# Side-chain swaps in a nanobody against a ribonuclease P protein

The target is the ribonuclease P protein component from Phycisphaerales.

Target sequence: MNPSPGTPPESEPRRPTYRPKHRLIHNAEFSAVYSAKLKKPAGPIVVFALPNALGHPRLGLSVGRRVGNAVKRNAIKRRLRDAFRLIAADWPAGQTGLDLVIVVRPHDTRPASAYMGLMESAIGRIQATIDKQRQDAGP

Starting nanobody, numbered sequentially like the target: QVQLVESGGALVQPGGSLRLSCAASGFTVSTNWMRWYRQAPGKEREWVAGMGPRRGYTSYEDSVKGRFTISRDDARNTVYLQMNSLKPEDTAVYYCNVSRGRGYWGQGTQVTVSS

Modelled complex:
């Protein structure tokens, strides 16, 4: 799925694609996530996480120049954001929110469905680690 | 009230197959992250497989990838773990798990792989 040049922003019937409330923007937000030292690799991505009190996830992306040229990097970013939008829309009620930073390693660009699987794998293992930490800490 | 009940554990020979079930109540499996864990004697509980909400993307621990398949039946509100090509190293108590503000667990079901 390739966007046309000059295409106006697409609208979604239920939800905006990537709303500001779901975005990590500031360096301090990224630093906080990295400092939590909670990360899981999934193929060409590494997902860092920090539990939040928002009840929903937020996303920041780190796609360095070693990944490819601007066209390739933007394609990967777009597909990761598309996958994240679905994950955020489906976030279970009552689930602990997570601030997520995805660091992308060099790789051939994959379909959004592949990134969806990778993100859900990493998030699942992150949640398992958080649940174990809470169980070990007791009531 | 959240409840998870595992079943289907048995004694099987190496190379055999089993299907575990996790009947859930108090929440909808299709809108939650559902996971299988296992705990071998003398070891810590380890994650085995997971299935994400709605679209149900699956993920697996490396040692079971290609042999185990997580699935769900939304009408029965039940999650399954199909285990093929079983090895003695797969011997463990298997637990179903959901995270809903905290971790909820079933009682576990014993799988023993021995000749």
């Amino acid at each position: 799925m390739n966007p046309s040049p000059g295409t106006p922003p697409e609208s979604e019937p239920r939800r905006p694609t990537y709303r500001p409330k779901h975005r990590l923007i500031h360096n301090a937000e990224f630093s906080a996530v990295y400092s939590a030292k909670l990360k899981k690799p999934a193929g060409p991505i590494v997902v860092f996480a920090l539990p939040n009190a928002l009840g929903h996830p937020r996303l920041g992306l780190s796609v360095g120049r070693r990944v490819g040229n601007a066209v390739k990097r933007n394609a990967i970013k777009r597909r990761l954001r598309d996958a994240f939008r679905l994950i955020a829309a489906d976030w279970p009620a009552g689930q602990t929110g997570l601030d997520l930073v995805i660091v992308v390693r060099p790789h051939d660009t994959r379909p959004a469905s592949a990134y969806m699987g990778l993100m859900e794998s990493a998030i699942g293992r992150i949640q398992a680690t958080i649940d174990k930490q809470r169980q070990d800490a007791g009531p | 009230q959240v409840q998870l009940v595992e079943s289907g554990g048995a004694l099987v020979q190496p190379g055999g197959s089993l299907r575990l079930s996790c009947a859930a109540s108090g929440f909808t499996v299709s809108t939650n992250w559902m996971r299988w864990y296992r705990q071998a004697p003398g070891k810590e509980r380890e994650w085995v497989a997971g299935m994400g909400p709605r679209r149900g993307y699956t993920s697996y621990e490396d040692s079971v990838k290609g042999r185990f398949t997580i699935s769900r039946d939304d009408a029965r509100n039940t999650v399954y773990l199909q285990m093929n090509s079983l090895k003695p190293e797969d011997t463990a108590v298997y637990y179903c798990n959901v995270s809903r503000g905290r971790g909820y667990w079933g009682q576990g079901t014993q799988v023993t792989v021995s000749s």

Every structure and outcome here comes from computer prediction, not from a laboratory measurement.

## Arg35→Tyr + Gly52→Arg

What do a ring in CDR1 and a long, charged side chain in CDR2 do?

Prediction: Binding is greatly reduced. The nanobody's Arg35 lies against target Gly124 and hydrogen-bonds to Gln127, while its Gly52 just grazes target Glu120. The mutant has no reliable pose, so crowding by the new side chains is only a guess. The starting design remains the current lead.

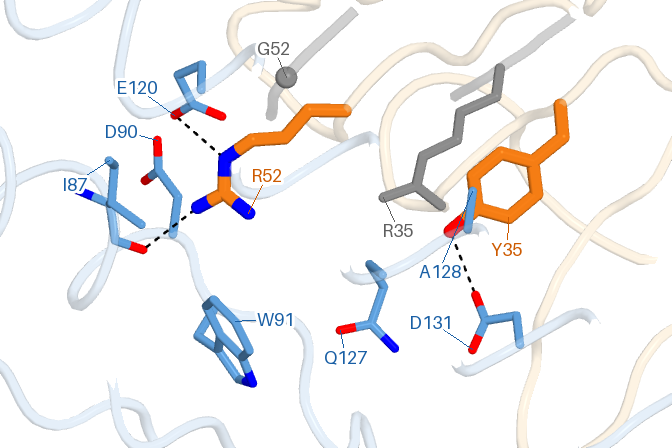
Arg35→Tyr + Gly52→Arg near target Glu120 and Gln127, with old side chains gray, new ones orange and target residues blue. Each close-up shows one of several predicted models, with close polar atoms joined by dashes; only those that persist from model to model count as bonds in the text.

## Arg35→Asn + Gly103→Leu

How about shortening position 35 and adding a hydrophobe to CDR3?

Prediction: This mutant binds more tightly. Asn35 gives up the hydrogen bond to target Gln127. Where Gly103 hardly reached the target, Leu103 settles against Ala128, Asp131 and Lys132, and its backbone hydrogen-bonds to Gln135. The nanobody also shifts, letting its Trp33 hydrogen-bond to target Glu120. Leucine covering more of the helix is a plausible cause, though neither swap is tested alone. Both enter the current lead.

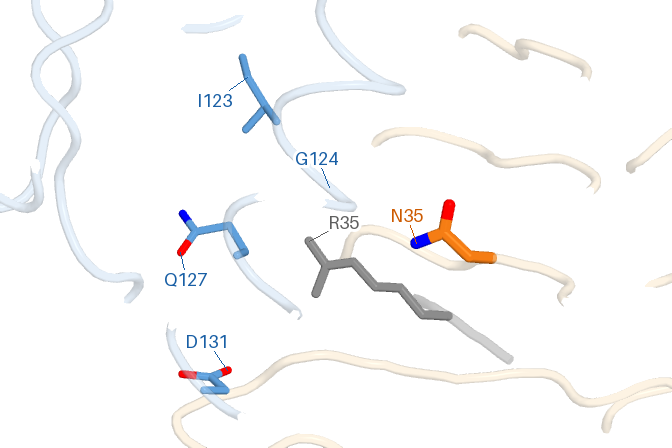
Arg35→Asn beside target Gly124 and Gln127.

## Thr31→Ser + Gly101→Arg

What follows from trimming a CDR1 residue and adding arginine to CDR3?

Prediction: Affinity decreases. Position 31 only brushes target Pro92 either way. Gly101's backbone hydrogen bond to target Asp131 gives way to Arg101 backbone bonds with Gly94 and Arg134. As the pose moves, the nanobody's Trp33 loses target Gln95, Glu120 and Gln127, which may outweigh the gains. The lead stands.

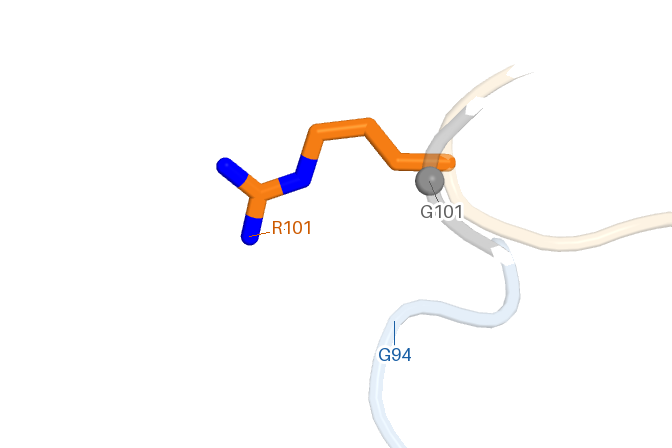
Gly101→Arg near target Gly94, with the old binder laid onto the new pose.

## Ser99→Lys + Leu103→Asn

Does it matter if CDR3 gains a charge and trades leucine for an amide?

Prediction: The mutant binds more weakly. Ser99 nestles against target Gln127 and Ala128, hydrogen-bonding to the Gln127 backbone and to Asp131. Lys99 forms only a salt bridge with Asp131. Asn103 abandons leucine's patch for target Asp136, and in the shifted pose the nanobody's Trp33 loses target Trp91, Glu120 and Gly124. The salt bridge apparently cannot repay the lost packing, and both swaps are dropped.

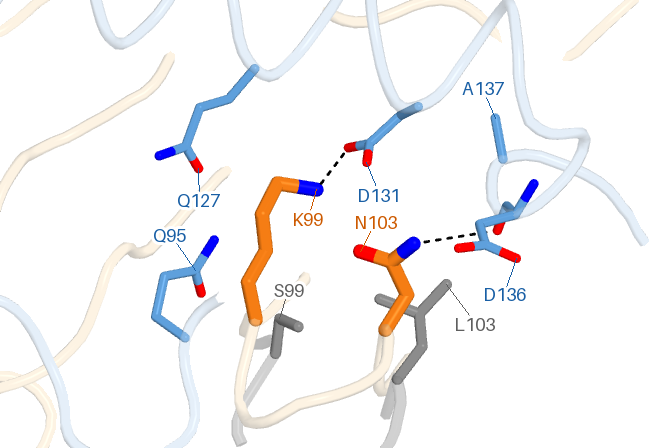
Ser99→Lys + Leu103→Asn near target Gln127, Asp131 and Asp136, with the old binder laid onto the new pose.

## Tyr57→Met + Ser99→Arg

How do long, flexible side chains fare in CDR2 and CDR3?

Prediction: Affinity falls sharply, and no dependable pose emerges. In the current lead, Tyr57 rests on target Ser113 and Met116. Methionine keeps some of that hydrophobic character, whereas arginine may be too large for Ser99's place beside target Gln127 and Ala128. Neither is kept.

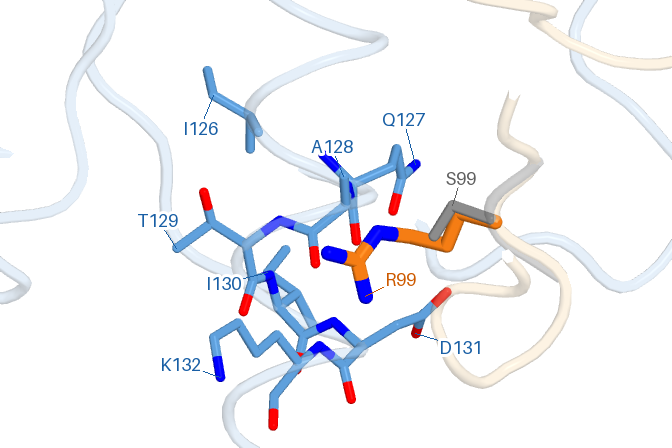
Ser99→Arg near target Gln127, Ala128 and Asp131, laid onto the earlier design's pose.

## Ser99→Asn + Gly101→Arg

What about an amide at 99, with arginine at 101?

Prediction: Binding is far weaker, with no trustworthy placement. Both original residues hydrogen-bond to target Asp131, Ser99 as part of a close fit against the helix and Gly101 through its backbone. Asparagine is also polar, but its different reach may spoil that arrangement. The lead is unchanged.

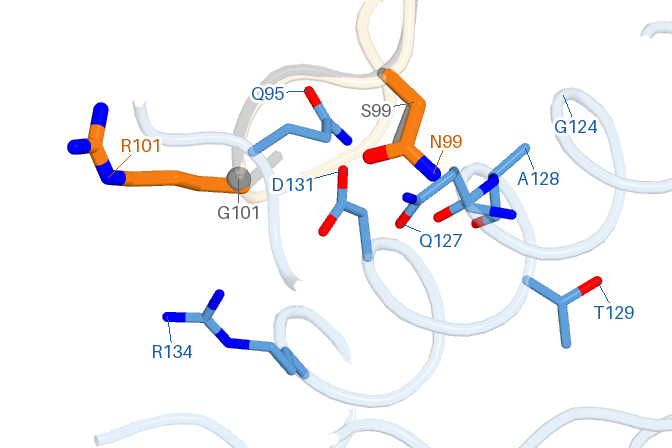
Ser99→Asn + Gly101→Arg around target Gln127, Asp131 and Arg134, laid onto the earlier design's pose.

## Ser99→Ala + Gly101→Glu

And if the same positions take a methyl group and an acid?

Prediction: Binding is again strongly reduced. Alanine stays small but lacks serine's hydroxyl, and glutamate could bring negative charge near target Asp131. Either might hurt, though the pose is too uncertain to tell. Neither carries forward.

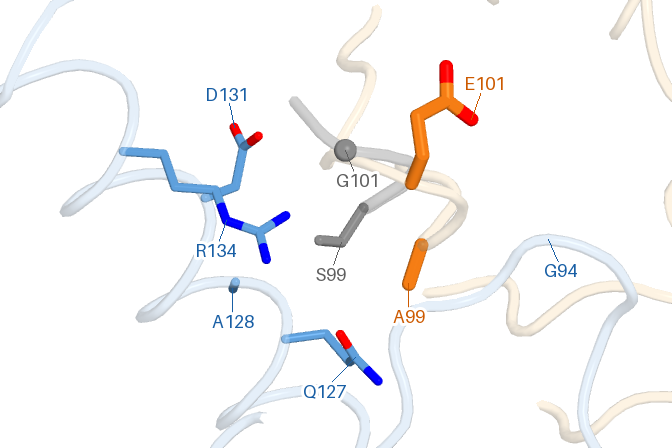
Ser99→Ala + Gly101→Glu near target Gln127, Asp131 and Arg134.

## Arg54→Gly + Ser99→Asp

What comes of removing a positive charge and adding a negative one?

Prediction: Affinity drops steeply, leaving no credible pose. Glycine deletes the CDR2 side chain that leans on target Asp90. Asp99 puts an acid where serine hydrogen-bonds to target Asp131, so repulsion is a reasonable suspicion. The lead holds.

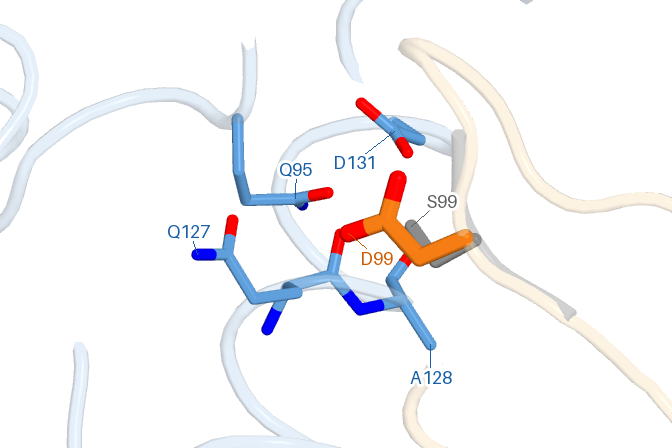
Ser99→Asp near target Gln127 and Asp131, laid onto the earlier design's pose.

## Tyr57→Pro + Leu103→Phe

How does the interface respond to proline in CDR2 and an aromatic ring in CDR3?

Prediction: The mutant binds much more weakly and cannot be placed with confidence. Proline constrains the backbone where Tyr57 meets target Ser113 and Met116. Phenylalanine is hydrophobic like Leu103, but may be too broad for its spot on target Ala128, Asp131 and Lys132. Both are discarded.

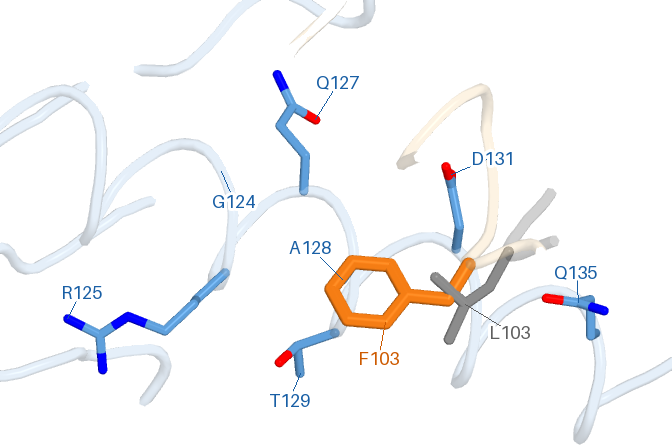
Leu103→Phe near target Ala128, Asp131 and Gln135, laid onto the earlier design's pose.

## Tyr57→Val + Thr58→Leu

What do two branched hydrophobes do in CDR2?

Prediction: Binding is essentially unchanged. Val57 keeps tyrosine's contact with target Met116 and exchanges Ser113 for Glu120. Position 58 only skims target Gly117, before and after. Nearby, the nanobody's Pro53 picks up target Asp90 and its Arg55 picks up Met116. The ring at 57 seems dispensable here, but the lead stays as it is.

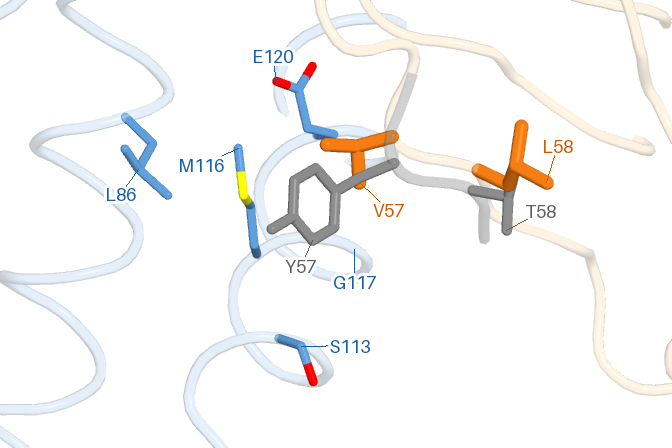
Tyr57→Val + Thr58→Leu near target Met116, Gly117 and Glu120.

## Arg55→Gly + Leu103→His

What if CDR2 loses an arginine while CDR3 takes a histidine?

Prediction: There is a large loss of affinity, and no convincing pose. Arg55 lies against target Leu86 and forms a salt bridge with Asp90, neither of which a glycine can reproduce. Histidine also replaces Leu103's nonpolar surface with a polar ring. The blame cannot be divided, and the lead remains.

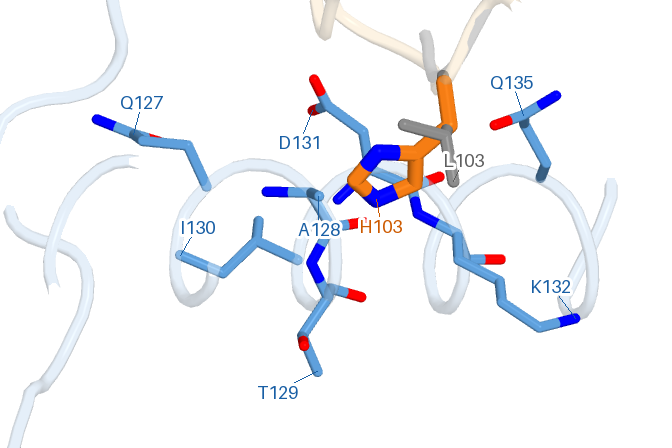
Leu103→His near target Ala128, Asp131 and Lys132, laid onto the earlier design's pose.

## Gly101→Met + Arg102→Thr

How does CDR3 fare with methionine followed by threonine?

Prediction: Affinity increases. Met101 trades glycine's bond to target Asp131 for backbone hydrogen bonds with Gly94 and Arg134, and it lies along the Gly94, Gln95 and Thr96 loop. Thr102 lets go of arginine's contact with target Gln135. The pose shifts, and the framework engages: Tyr37 hydrogen-bonds to the backbone of target Ala128, Trp47 rests on that alanine, and Glu44 pairs with target Lys132. Trp33 loses target Glu120 and Gln127.

Arg101 made the same backbone bonds in a mutant predicted to be weaker, so the loop packing, the framework contacts or Thr102 may make the difference. Both swaps join the current lead.

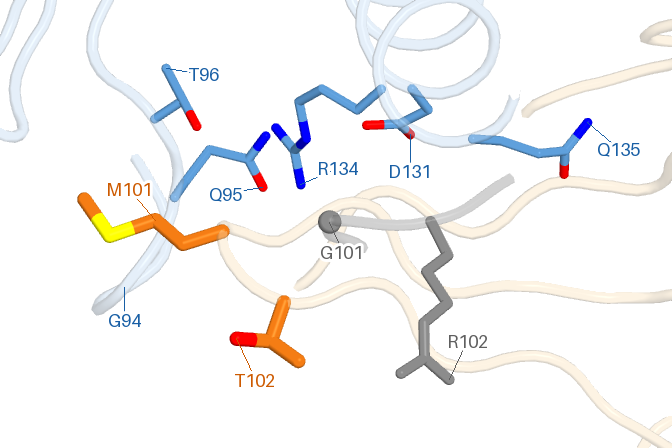
Gly101→Met + Arg102→Thr beside target Gly94, Gln95, Thr96 and Arg134.

## Arg54→Leu + Tyr57→Arg

What happens when a CDR2 arginine moves from 54 to 57?

Prediction: Binding is severely reduced, with no reliable pose. In the current lead, Arg54 forms a salt bridge with target Asp90, which leucine cannot do. Tyr57 now covers target Met116, Gly117 and Glu120. Arginine might pair with that glutamate, but nothing suggests it compensates. Neither swap is retained.

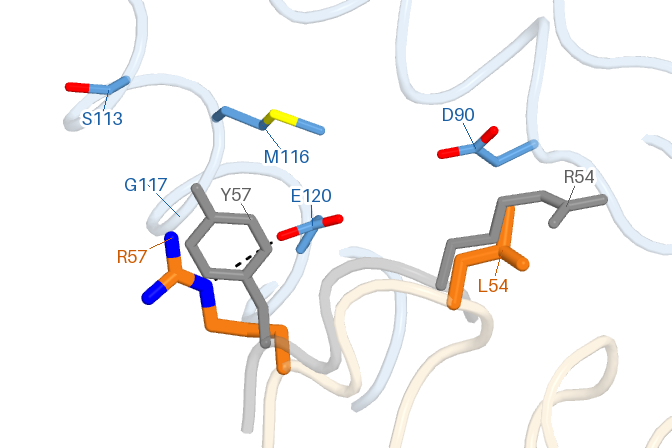
Arg54→Leu + Tyr57→Arg near target Asp90, Met116 and Glu120.

## Arg54→Lys + Ser59→Val

What about lysine at 54, with valine further along CDR2?

Prediction: Affinity stays about level. Lys54 preserves the salt bridge with target Asp90, and Val59 sits on target Ser121 and Arg125 just as serine does. The nanobody's Trp33 loses some packing while its Ser99 gains target Gln127. Positive charge may matter more at 54 than which residue supplies it. The lead is kept.

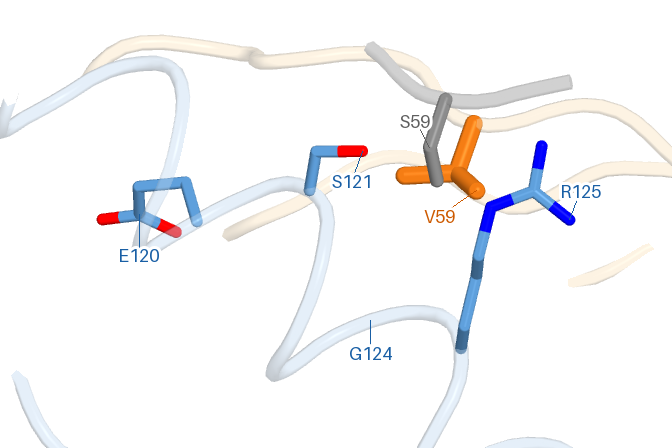
Ser59→Val beside target Ser121 and Arg125.

## Trp33→Gln + Ser59→Arg

How does an amide in CDR1 combine with arginine at 59?

Prediction: This mutant binds far more weakly and finds no well-supported pose. Trp33 spans target Trp91, Pro92, Gln95, Ile123 and Gly124, a largely nonpolar patch that glutamine probably covers poorly. Arg59 may add a second problem by placing positive charge beside target Arg125. Both are set aside.

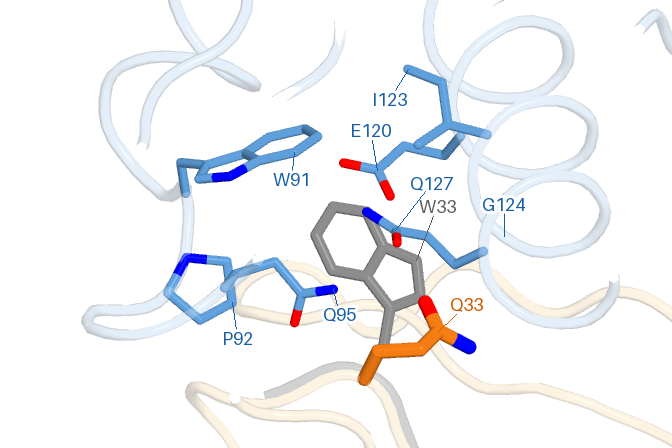
Trp33→Gln near target Trp91, Pro92 and Ile123, laid onto the earlier design's pose.

## Arg55→Gly + Tyr57→Phe

What is the effect of glycine at 55 when 57 loses its hydroxyl?

Prediction: Affinity decreases greatly, and the pose is unresolved. Phenylalanine keeps the ring that meets target Met116, Gly117 and Glu120. Glycine removes Arg55's salt bridge with target Asp90 and its contact with Met116. Since position 57 tolerated valine earlier, Gly55 is the likelier cause. The lead stands.

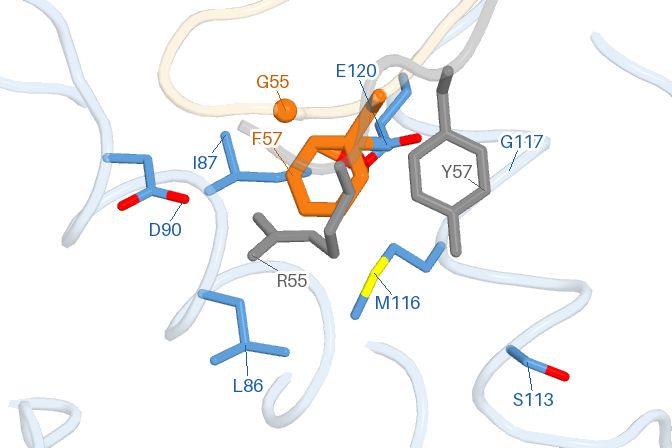
Arg55→Gly + Tyr57→Phe near target Asp90, Met116 and Glu120.

## Asn32→Met + Arg100→Trp

What do larger hydrophobic surfaces in CDR1 and CDR3 bring?

Prediction: Binding is reduced. Met32 presses on target Pro92, which asparagine scarcely reached. Trp100 lies against target Gln95, Thr96 and Ile130, and its backbone hydrogen bond moves from Arg134 to Asp131. The nanobody's Trp33 loses target Gln95, but the contacts do not clearly explain the decline. Neither swap is adopted.

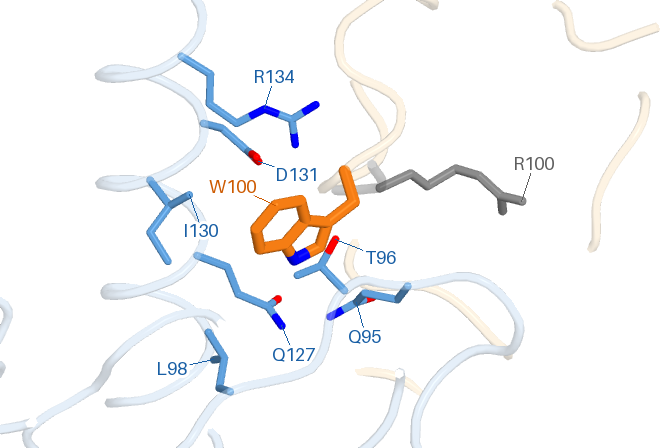
Arg100→Trp among target Gln95, Thr96, Ile130 and Asp131.

## Pro53→Arg + Arg100→Lys

How does the nanobody take arginine in place of proline, along with lysine at 100?

Prediction: Binding is much weaker, with no dependable pose. Pro53 sits against target Pro92 and may help shape CDR2. Arg100 hydrogen-bonds to target Arg134 through its backbone, which lysine could also do, so suspicion falls more on Arg53. The lead is unchanged.

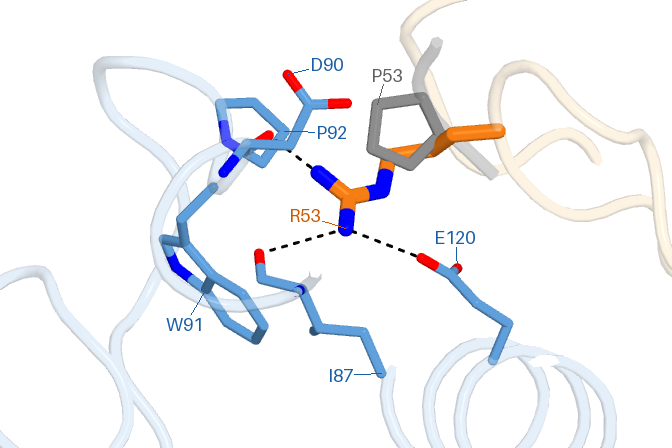
Pro53→Arg near target Asp90, Trp91 and Pro92.

## The resulting design

The best design carries Arg35→Asn + Gly101→Met + Arg102→Thr + Gly103→Leu. It is predicted to bind much more tightly than the starting nanobody, with moderate confidence in the modelled interface.

Its sequence: QVQLVESGGALVQPGGSLRLSCAASGFTVSTNWMNWYRQAPGKEREWVAGMGPRRGYTSYEDSVKGRFTISRDDARNTVYLQMNSLKPEDTAVYYCNVSRMTLYWGQGTQVTVSS

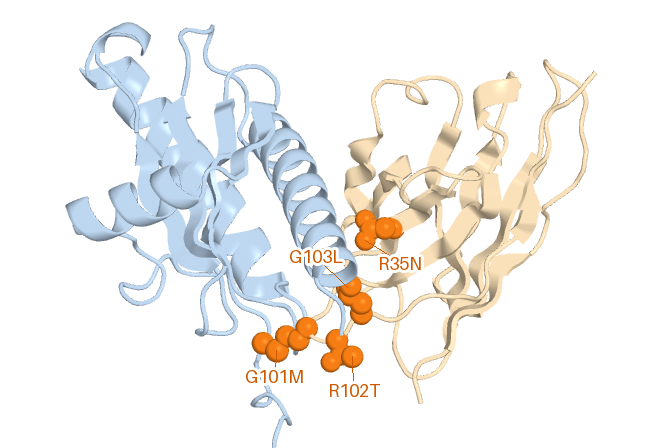
The whole final complex, with the target pale blue, the nanobody pale orange and side chains that differ from the start as orange spheres.

## What this target wants from a binder

The predictions favor a large aromatic at nanobody position 33, over target Trp91, Pro92 and Ile123, with Pro53 alongside. They favor positive charges at 54 and 55 facing target Asp90, and lysine appears to serve at 54. Position 57 covers target Met116 with tyrosine or valine, while serine or valine suits 59.

In CDR3, they favor a small hydroxyl at 99 beside target Asp131, methionine at 101 along the target's Gly94 to Thr96 loop, and leucine at 103 against the helix, finally at Asp131, Arg134 and Gln135. Asn35 and Thr102 accompany these gains while making little contact. Framework residues Tyr37, Glu44, Trp47 and Trp105 support the same target helix.

The predictions argue against removing the positive charges near target Asp90, replacing Trp33, Pro53 or Ser99, putting a charge at 101, or exchanging Leu103 for a ring or an amide. Extra contacts alone do not ensure tighter predicted binding. Because every swap comes with a partner, each of these preferences is an inference.